Designing a minibinder against a bacterial SMI1-KNR4 protein

How can one small protein cover a surface that is greasy in one place and charged right beside it? This site on a bacterial SMI1-KNR4 cell-wall protein combines helical leucines and an isoleucine, a strand with exposed backbone groups, and a loop carrying two aspartates. A binder must bury nonpolar surface without depriving polar atoms of the partners they find in water.

Target sequence: METNLIIESVEDAGNLFNKKYNAFITEQPRTVTIEDDTFTLYSFEKMIALTNIDGLEVSEARALKGYVKTLKTILGPTVYDQKEKKWSMLMLSSSITIGNNASGDLLFIDRHDGKTLYIFRHDDGSLFKTKWTLSKLIKAYSE

Starting binder, 73 residues: MSREELEKEMRGLLEYIKELLEKNPDIANMLYGMAKRKYEHVKDDDPEEALKKKIIMDRIEEILEEQEKEQNQ

All structures and effects here are computed, by modelling each complex and comparing the interfaces, and none is measured. Each mutant carries one substitution and is compared with the parent sequence, the best design up to that point.

Mutant 1. Binder N24, in a loop, hydrogen-bonds to target D54. What happens when N24→D turns its amide into an acid? Prediction: binding is about the same. The hydrogen bond gives way to two neighboring negative charges, yet the pairing is tolerated, perhaps because water can reach this loop and screen them. The parent sequence keeps N24.

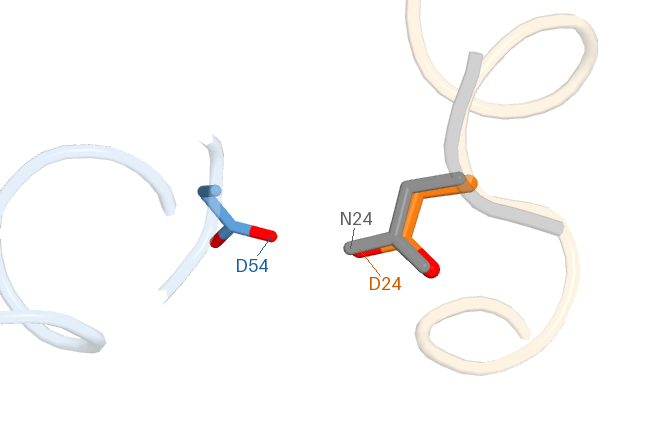
N24→D beside target D54, with the old side chain in gray, the new one in orange and the target's residues in blue. The close-ups each come from a single predicted structure, whose polar contacts are dashed; the text follows the consensus of the predictions, so the two can differ.

Mutant 2. Y16, on the binder's first helix, rests against target T73 and I74. How does the smaller, aliphatic side chain of Y16→L fare? Prediction: the mutant is predicted to bind worse. Leucine reaches I74 but not T73. Elsewhere, binder L31 picks up target L75 while binder I56 loses I74. The broad tyrosine ring probably covers this stretch of target helix more fully, and it stays.

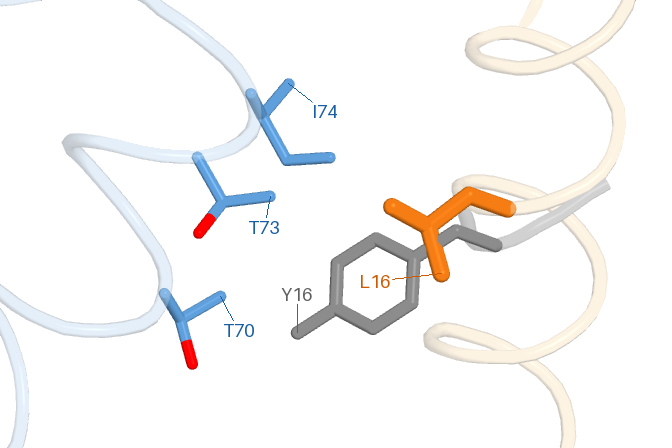
Y16→L with target T70, T73 and I74.

Mutant 3. R37, on the binder's second helix, forms a salt bridge with target D124, hydrogen-bonds to the backbone of D124 and G125, and lies against S126. What does R37→W do? Prediction: the calculation strongly disfavors it. Tryptophan touches Q82 and S126 but makes none of arginine's polar contacts. Binder M34 gains a backbone hydrogen bond with D124, and binder K38 stops packing against T78. The lost charge and hydrogen bonds likely outweigh anything the ring offers.

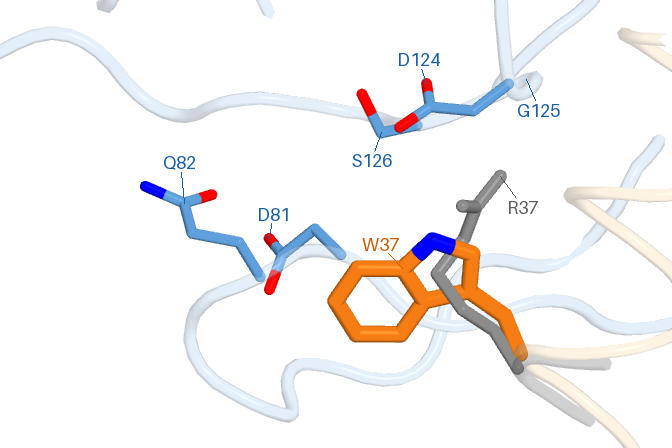
R37→W among target D81, Q82, D124, G125 and S126.

Mutant 4. Binder G33, on the second helix, only grazes target D124. What follows when G33→N adds a polar side chain? Prediction: the mutant is predicted to bind far worse. The model cannot place this complex reliably, so there are no new contacts to interpret. Crowding against the target loop is a possible cause, though only a guess.

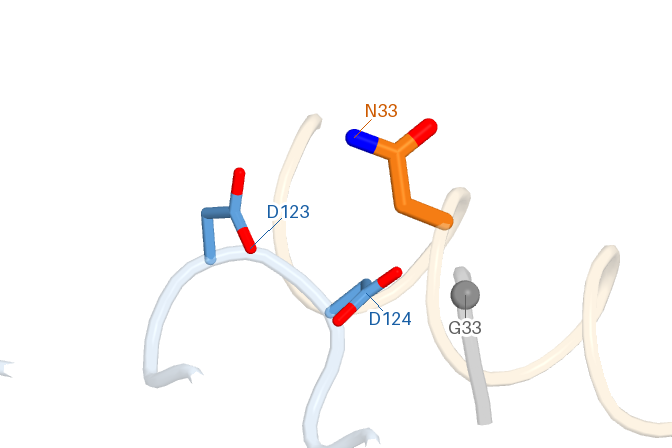
G33→N near target D123 and D124.

Mutant 5. Back in the binder's loop, N24 still hydrogen-bonds to target D54. How does the imidazole ring of N24→H compare? Prediction: the calculation finds little to choose between them. Histidine leans on D54 without the hydrogen bond. Since aspartate is also tolerated, that bond seems to contribute little, and the parent sequence is unchanged.

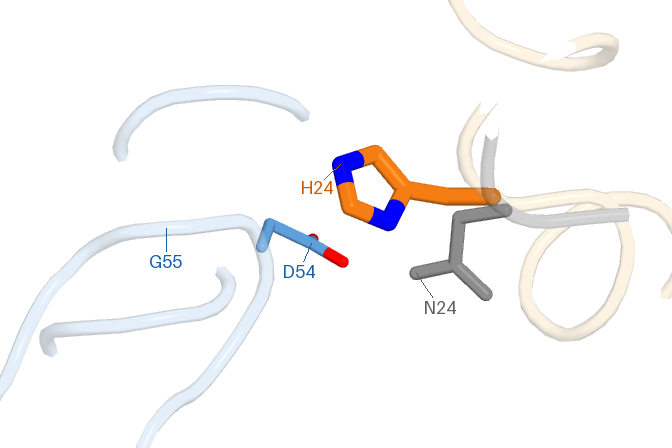
N24→H with target D54 and G55.

Mutant 6. A35, on the binder's second helix, is just at the edge of contact with target L75. What is the effect of two more methyl groups, through A35→V? Prediction: the substitution is computed to be unfavorable. Valine does pack against L75, but binder M30 loses target H122 and binder K38 loses its packing on T78. The branched side chain may nudge the helix out of position, so a contact gained locally can cost others.

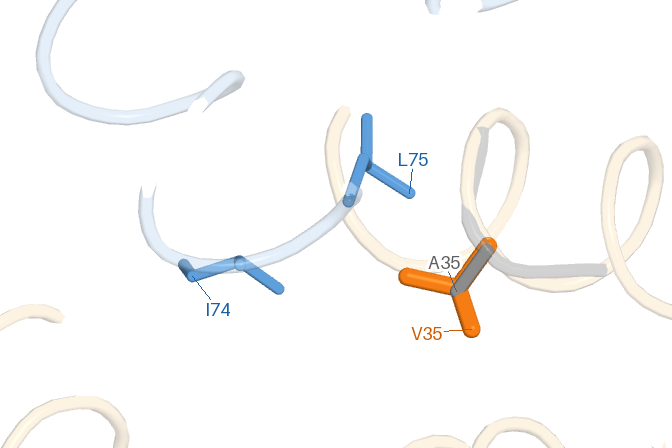
A35→V next to target I74 and L75.

Mutant 7. Binder L20, on the first helix, sits against target T70. How does the site respond to the large ring of L20→W? Prediction: this mutant is predicted to bind worse. Tryptophan touches D54 as well as T70, while binder L31 gains L75 and binder K38 loses its packing on T78. A bulky, mostly nonpolar ring may be a poor match for a threonine and an aspartate.

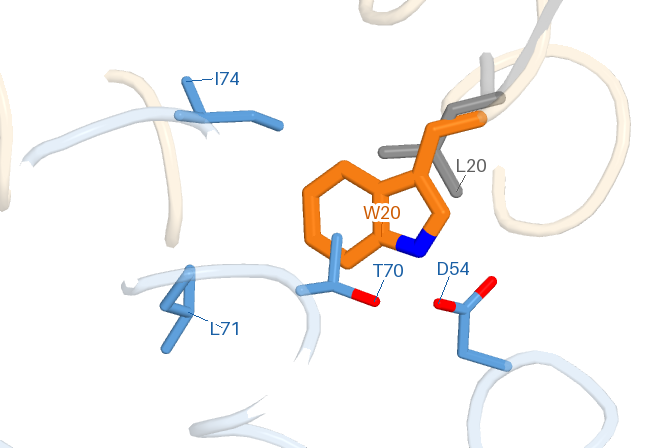
L20→W with target D54, T70, L71 and I74.

Mutant 8. Binder R37 holds target D124 and G125 through polar contacts and touches S126. What if R37→M supplies a flexible chain with no charge? Prediction: the calculation disfavors it, though less severely than tryptophan. Methionine retains only the S126 contact, and binder M34 newly reaches target F120. A slender chain probably fits more easily than a ring, but cannot do the work of the guanidinium group.

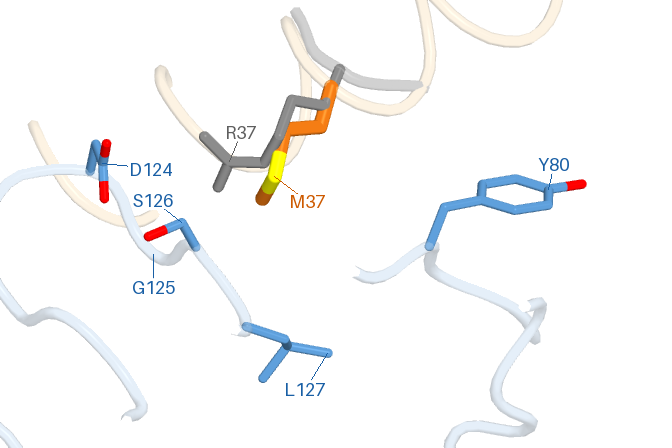
R37→M among target Y80, D124, G125, S126 and L127.

Mutant 9. R37→Y puts a ring with a hydroxyl where the binder's arginine meets target D124, G125 and S126. How does it do? Prediction: it is computed to be highly unfavorable. Tyrosine touches S126, and its hydroxyl recovers none of the hydrogen bonds. All three replacements suggest that this spot needs arginine's positive charge, its several donors, or both. R37 stays.

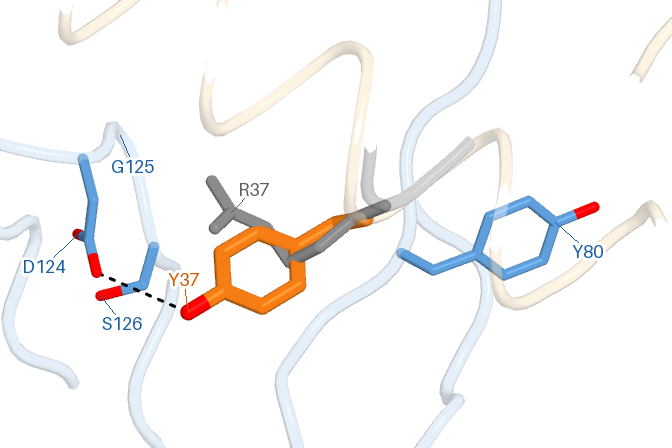
R37→Y with target Y80, D124, G125 and S126.

Mutant 10. I17, on the binder's first helix, packs against target I74. What changes with the unbranched side chain of I17→M? Prediction: binding hardly changes. Methionine keeps the I74 contact, and binder L31 adds one with L75. Nonpolar character appears to matter more here than exact shape, and the parent sequence retains I17.

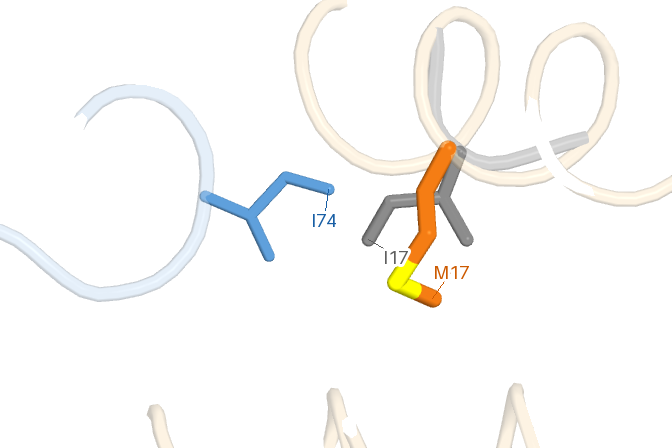
I17→M beside target I74.

Mutant 11. Binder M30, on the second helix, nestles against target Y67, F120 and H122. What comes of M30→Q, similar in length but polar at the tip? Prediction: the mutant is predicted to bind much worse. Glutamine touches F120, H122 and G125 and even hydrogen-bonds to the H122 backbone, but it loses Y67. One hydrogen bond probably cannot repay the cost of taking an amide out of water and setting it among aromatic rings.

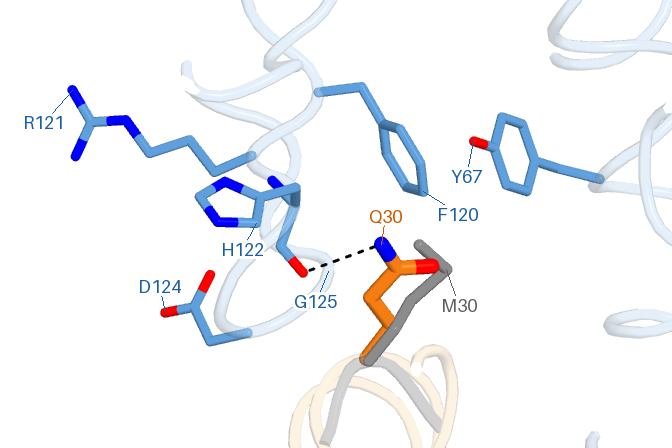
M30→Q among target Y67, F120, R121, H122, D124 and G125.

Mutant 12. Binder G33 makes only marginal contact with target D124. What does the short acidic side chain of G33→D bring? Prediction: the calculation disfavors it by a wide margin. The new aspartate presses against D124, bringing like charges together. Repulsion may contribute, but neutral asparagine also does badly, so lack of room is the likelier shared cause. G33 remains.

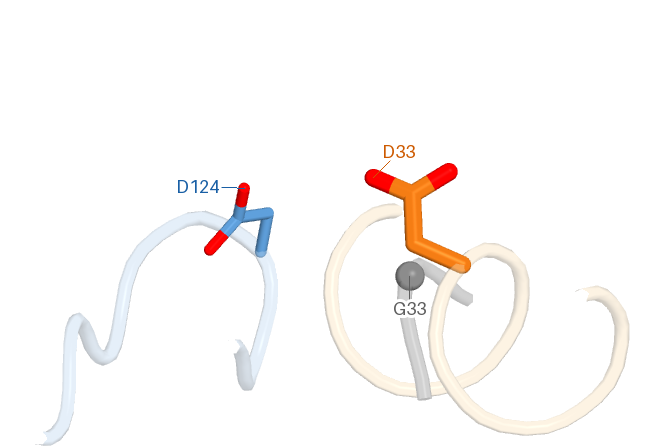
G33→D beside target D124.

Mutant 13. Binder L20 contacts target T70. What happens when L20→Q trades its hydrocarbon tip for an amide? Prediction: the mutant is predicted to bind better. Glutamine still packs against T70, with no new hydrogen bond of its own. Binder I27 gains T70, L31 gains L75 and M34 gains F120, while K38 loses its packing on T78. A slim polar chain may suit this polar edge better than leucine or tryptophan and let the neighbors settle, though the contacts do not establish the cause. Q20 enters the parent sequence.

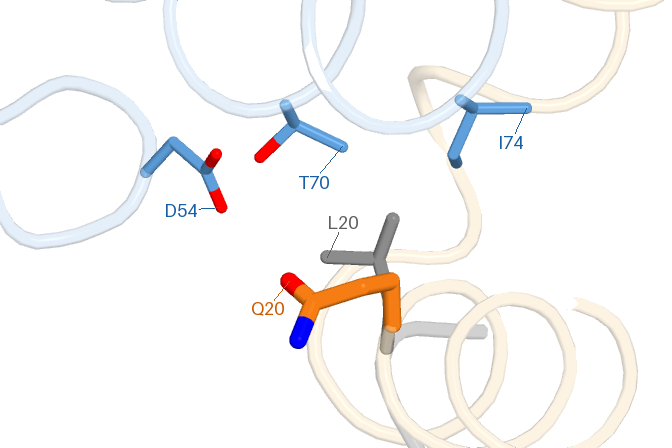
L20→Q with target D54, T70 and I74.

Mutant 14. E9, on the binder's first helix, has no lasting contact with the target. What does reversing its charge with E9→R do? Prediction: the substitution is computed to be about neutral. Arginine finds no steady partner either, so the position is probably too far from the interface to matter much. E9 is kept.

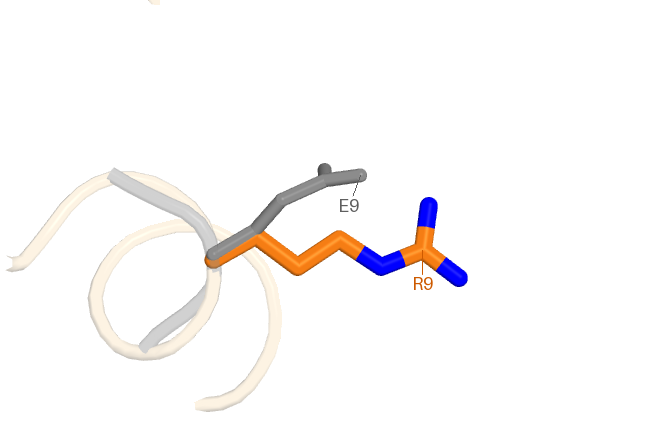
E9→R, with no target residue near enough to be drawn.

Mutant 15. With Q20 in place, binder M30 touches target L71 as well as Y67, F120 and H122. How does M30→Q fare in this setting? Prediction: it is computed to be unfavorable, though less so than before. Glutamine contacts F120, H122 and G125 but gives up Y67 and L71, while binder K38 regains its packing on T78. Losing Y67 in both backgrounds supports the idea that this pocket prefers a nonpolar side chain.

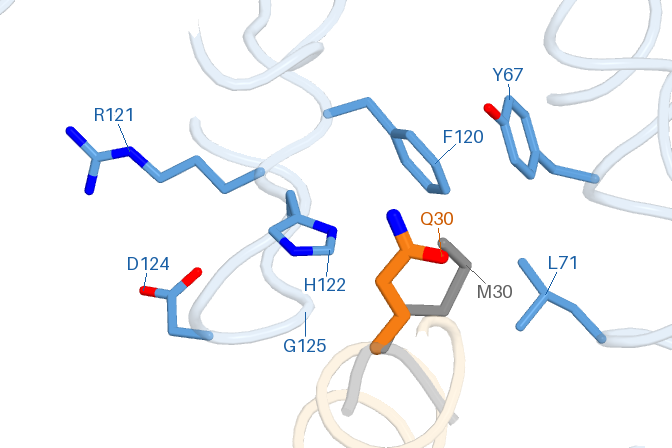
M30→Q among target Y67, L71, F120, R121, H122, D124 and G125.

Mutant 16. L31, on the binder's second helix, lies across target L71, I74 and L75. What results when L31→I moves its branch nearer the backbone? Prediction: the calculation rates the two about equally. Isoleucine keeps I74 and L75 but misses L71, and binder I56 slips away from I74. This nonpolar patch seems to accept either isomer, and L31 stays.

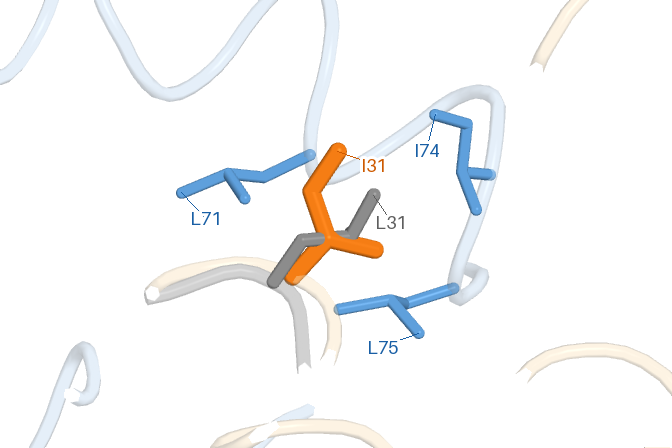
L31→I with target L71, I74 and L75.

Mutant 17. Binder K38, on the second helix, hydrogen-bonds to the backbone of target L75 and T78 and to the T78 side chain, and it packs against L75 and Y80. What is the effect of the shorter, neutral K38→N? Prediction: the calculation favors it. Asparagine keeps a hydrogen bond to the T78 backbone and packs against V79 and Y80, while binder I27 loses T70 and I56 loses I74. A compact amide may meet the strand at less cost than a long, charged lysine that must be partly stripped of water and held still. N38 joins Q20 in the parent sequence.

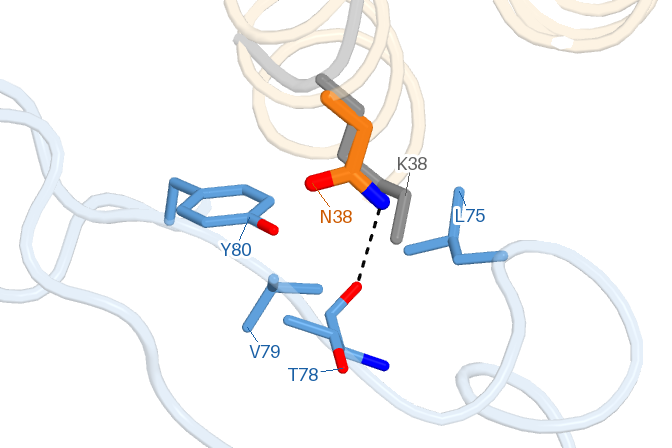
K38→N with target L75, T78, V79 and Y80.

Mutant 18. N29, on the binder's second helix, only brushes target D123 and D124. What if N29→G removes its side chain? Prediction: binding is essentially unchanged. Glycine is just within reach of H122, D123 and D124, which suggests that the asparagine adds little to the interface. The parent sequence keeps N29.

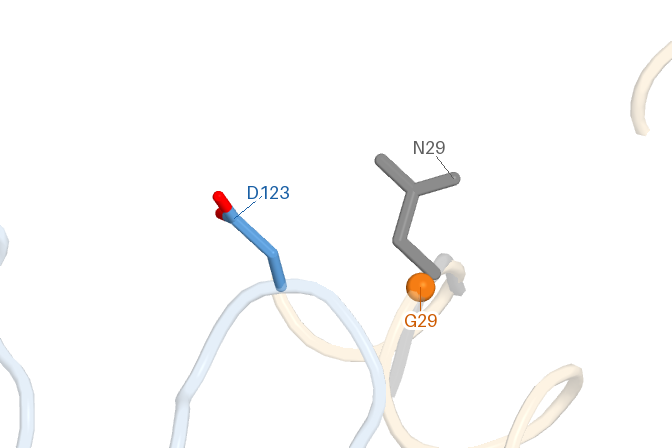
N29→G near target D123.

The best design overall carries L20→Q and K38→N. It is predicted to bind better than the starting binder, and its interface is modelled with confidence.

Final sequence: MSREELEKEMRGLLEYIKEQLEKNPDIANMLYGMAKRNYEHVKDDDPEEALKKKIIMDRIEEILEEQEKEQNQ

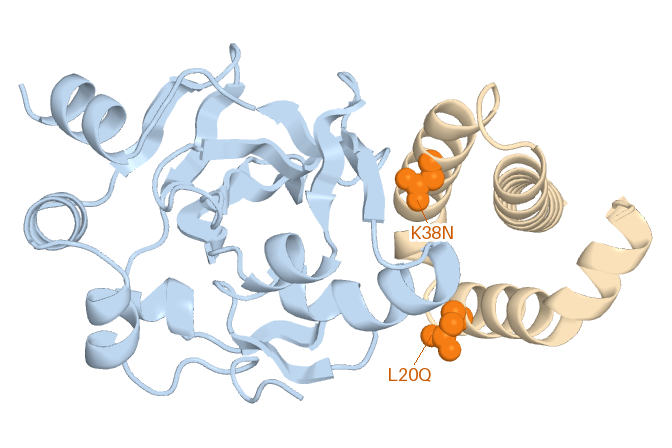
The whole final complex, with the target in pale blue, the binder in pale orange and the side chains that differ from the start as orange spheres.

What, then, does this target want? The predictions favor a nonpolar center, with binder M30 against target Y67, F120 and H122, and binder Y16 spanning target T73 and I74. Binder I17, L31 and M34 complete the cover over target L71, I74, L75 and V79. Similar nonpolar side chains are tolerated at 17 and 31, while M34 is untested.

Around that center, the predictions favor particular polar groups: arginine at binder position 37, which in the final model hydrogen-bonds to the backbone of target Y80, D124 and G125, asparagine at 38 against the target strand, and glutamine at 20 beside target T70. Binder positions 9, 24 and 29 appear permissive for the substitutions tried. The predictions argue against an amide at 30, leucine at 16, a bulky ring at 20, uncharged replacements at 37, and added bulk at G33 or A35, where the binder's second helix seems to need to lie close to the target.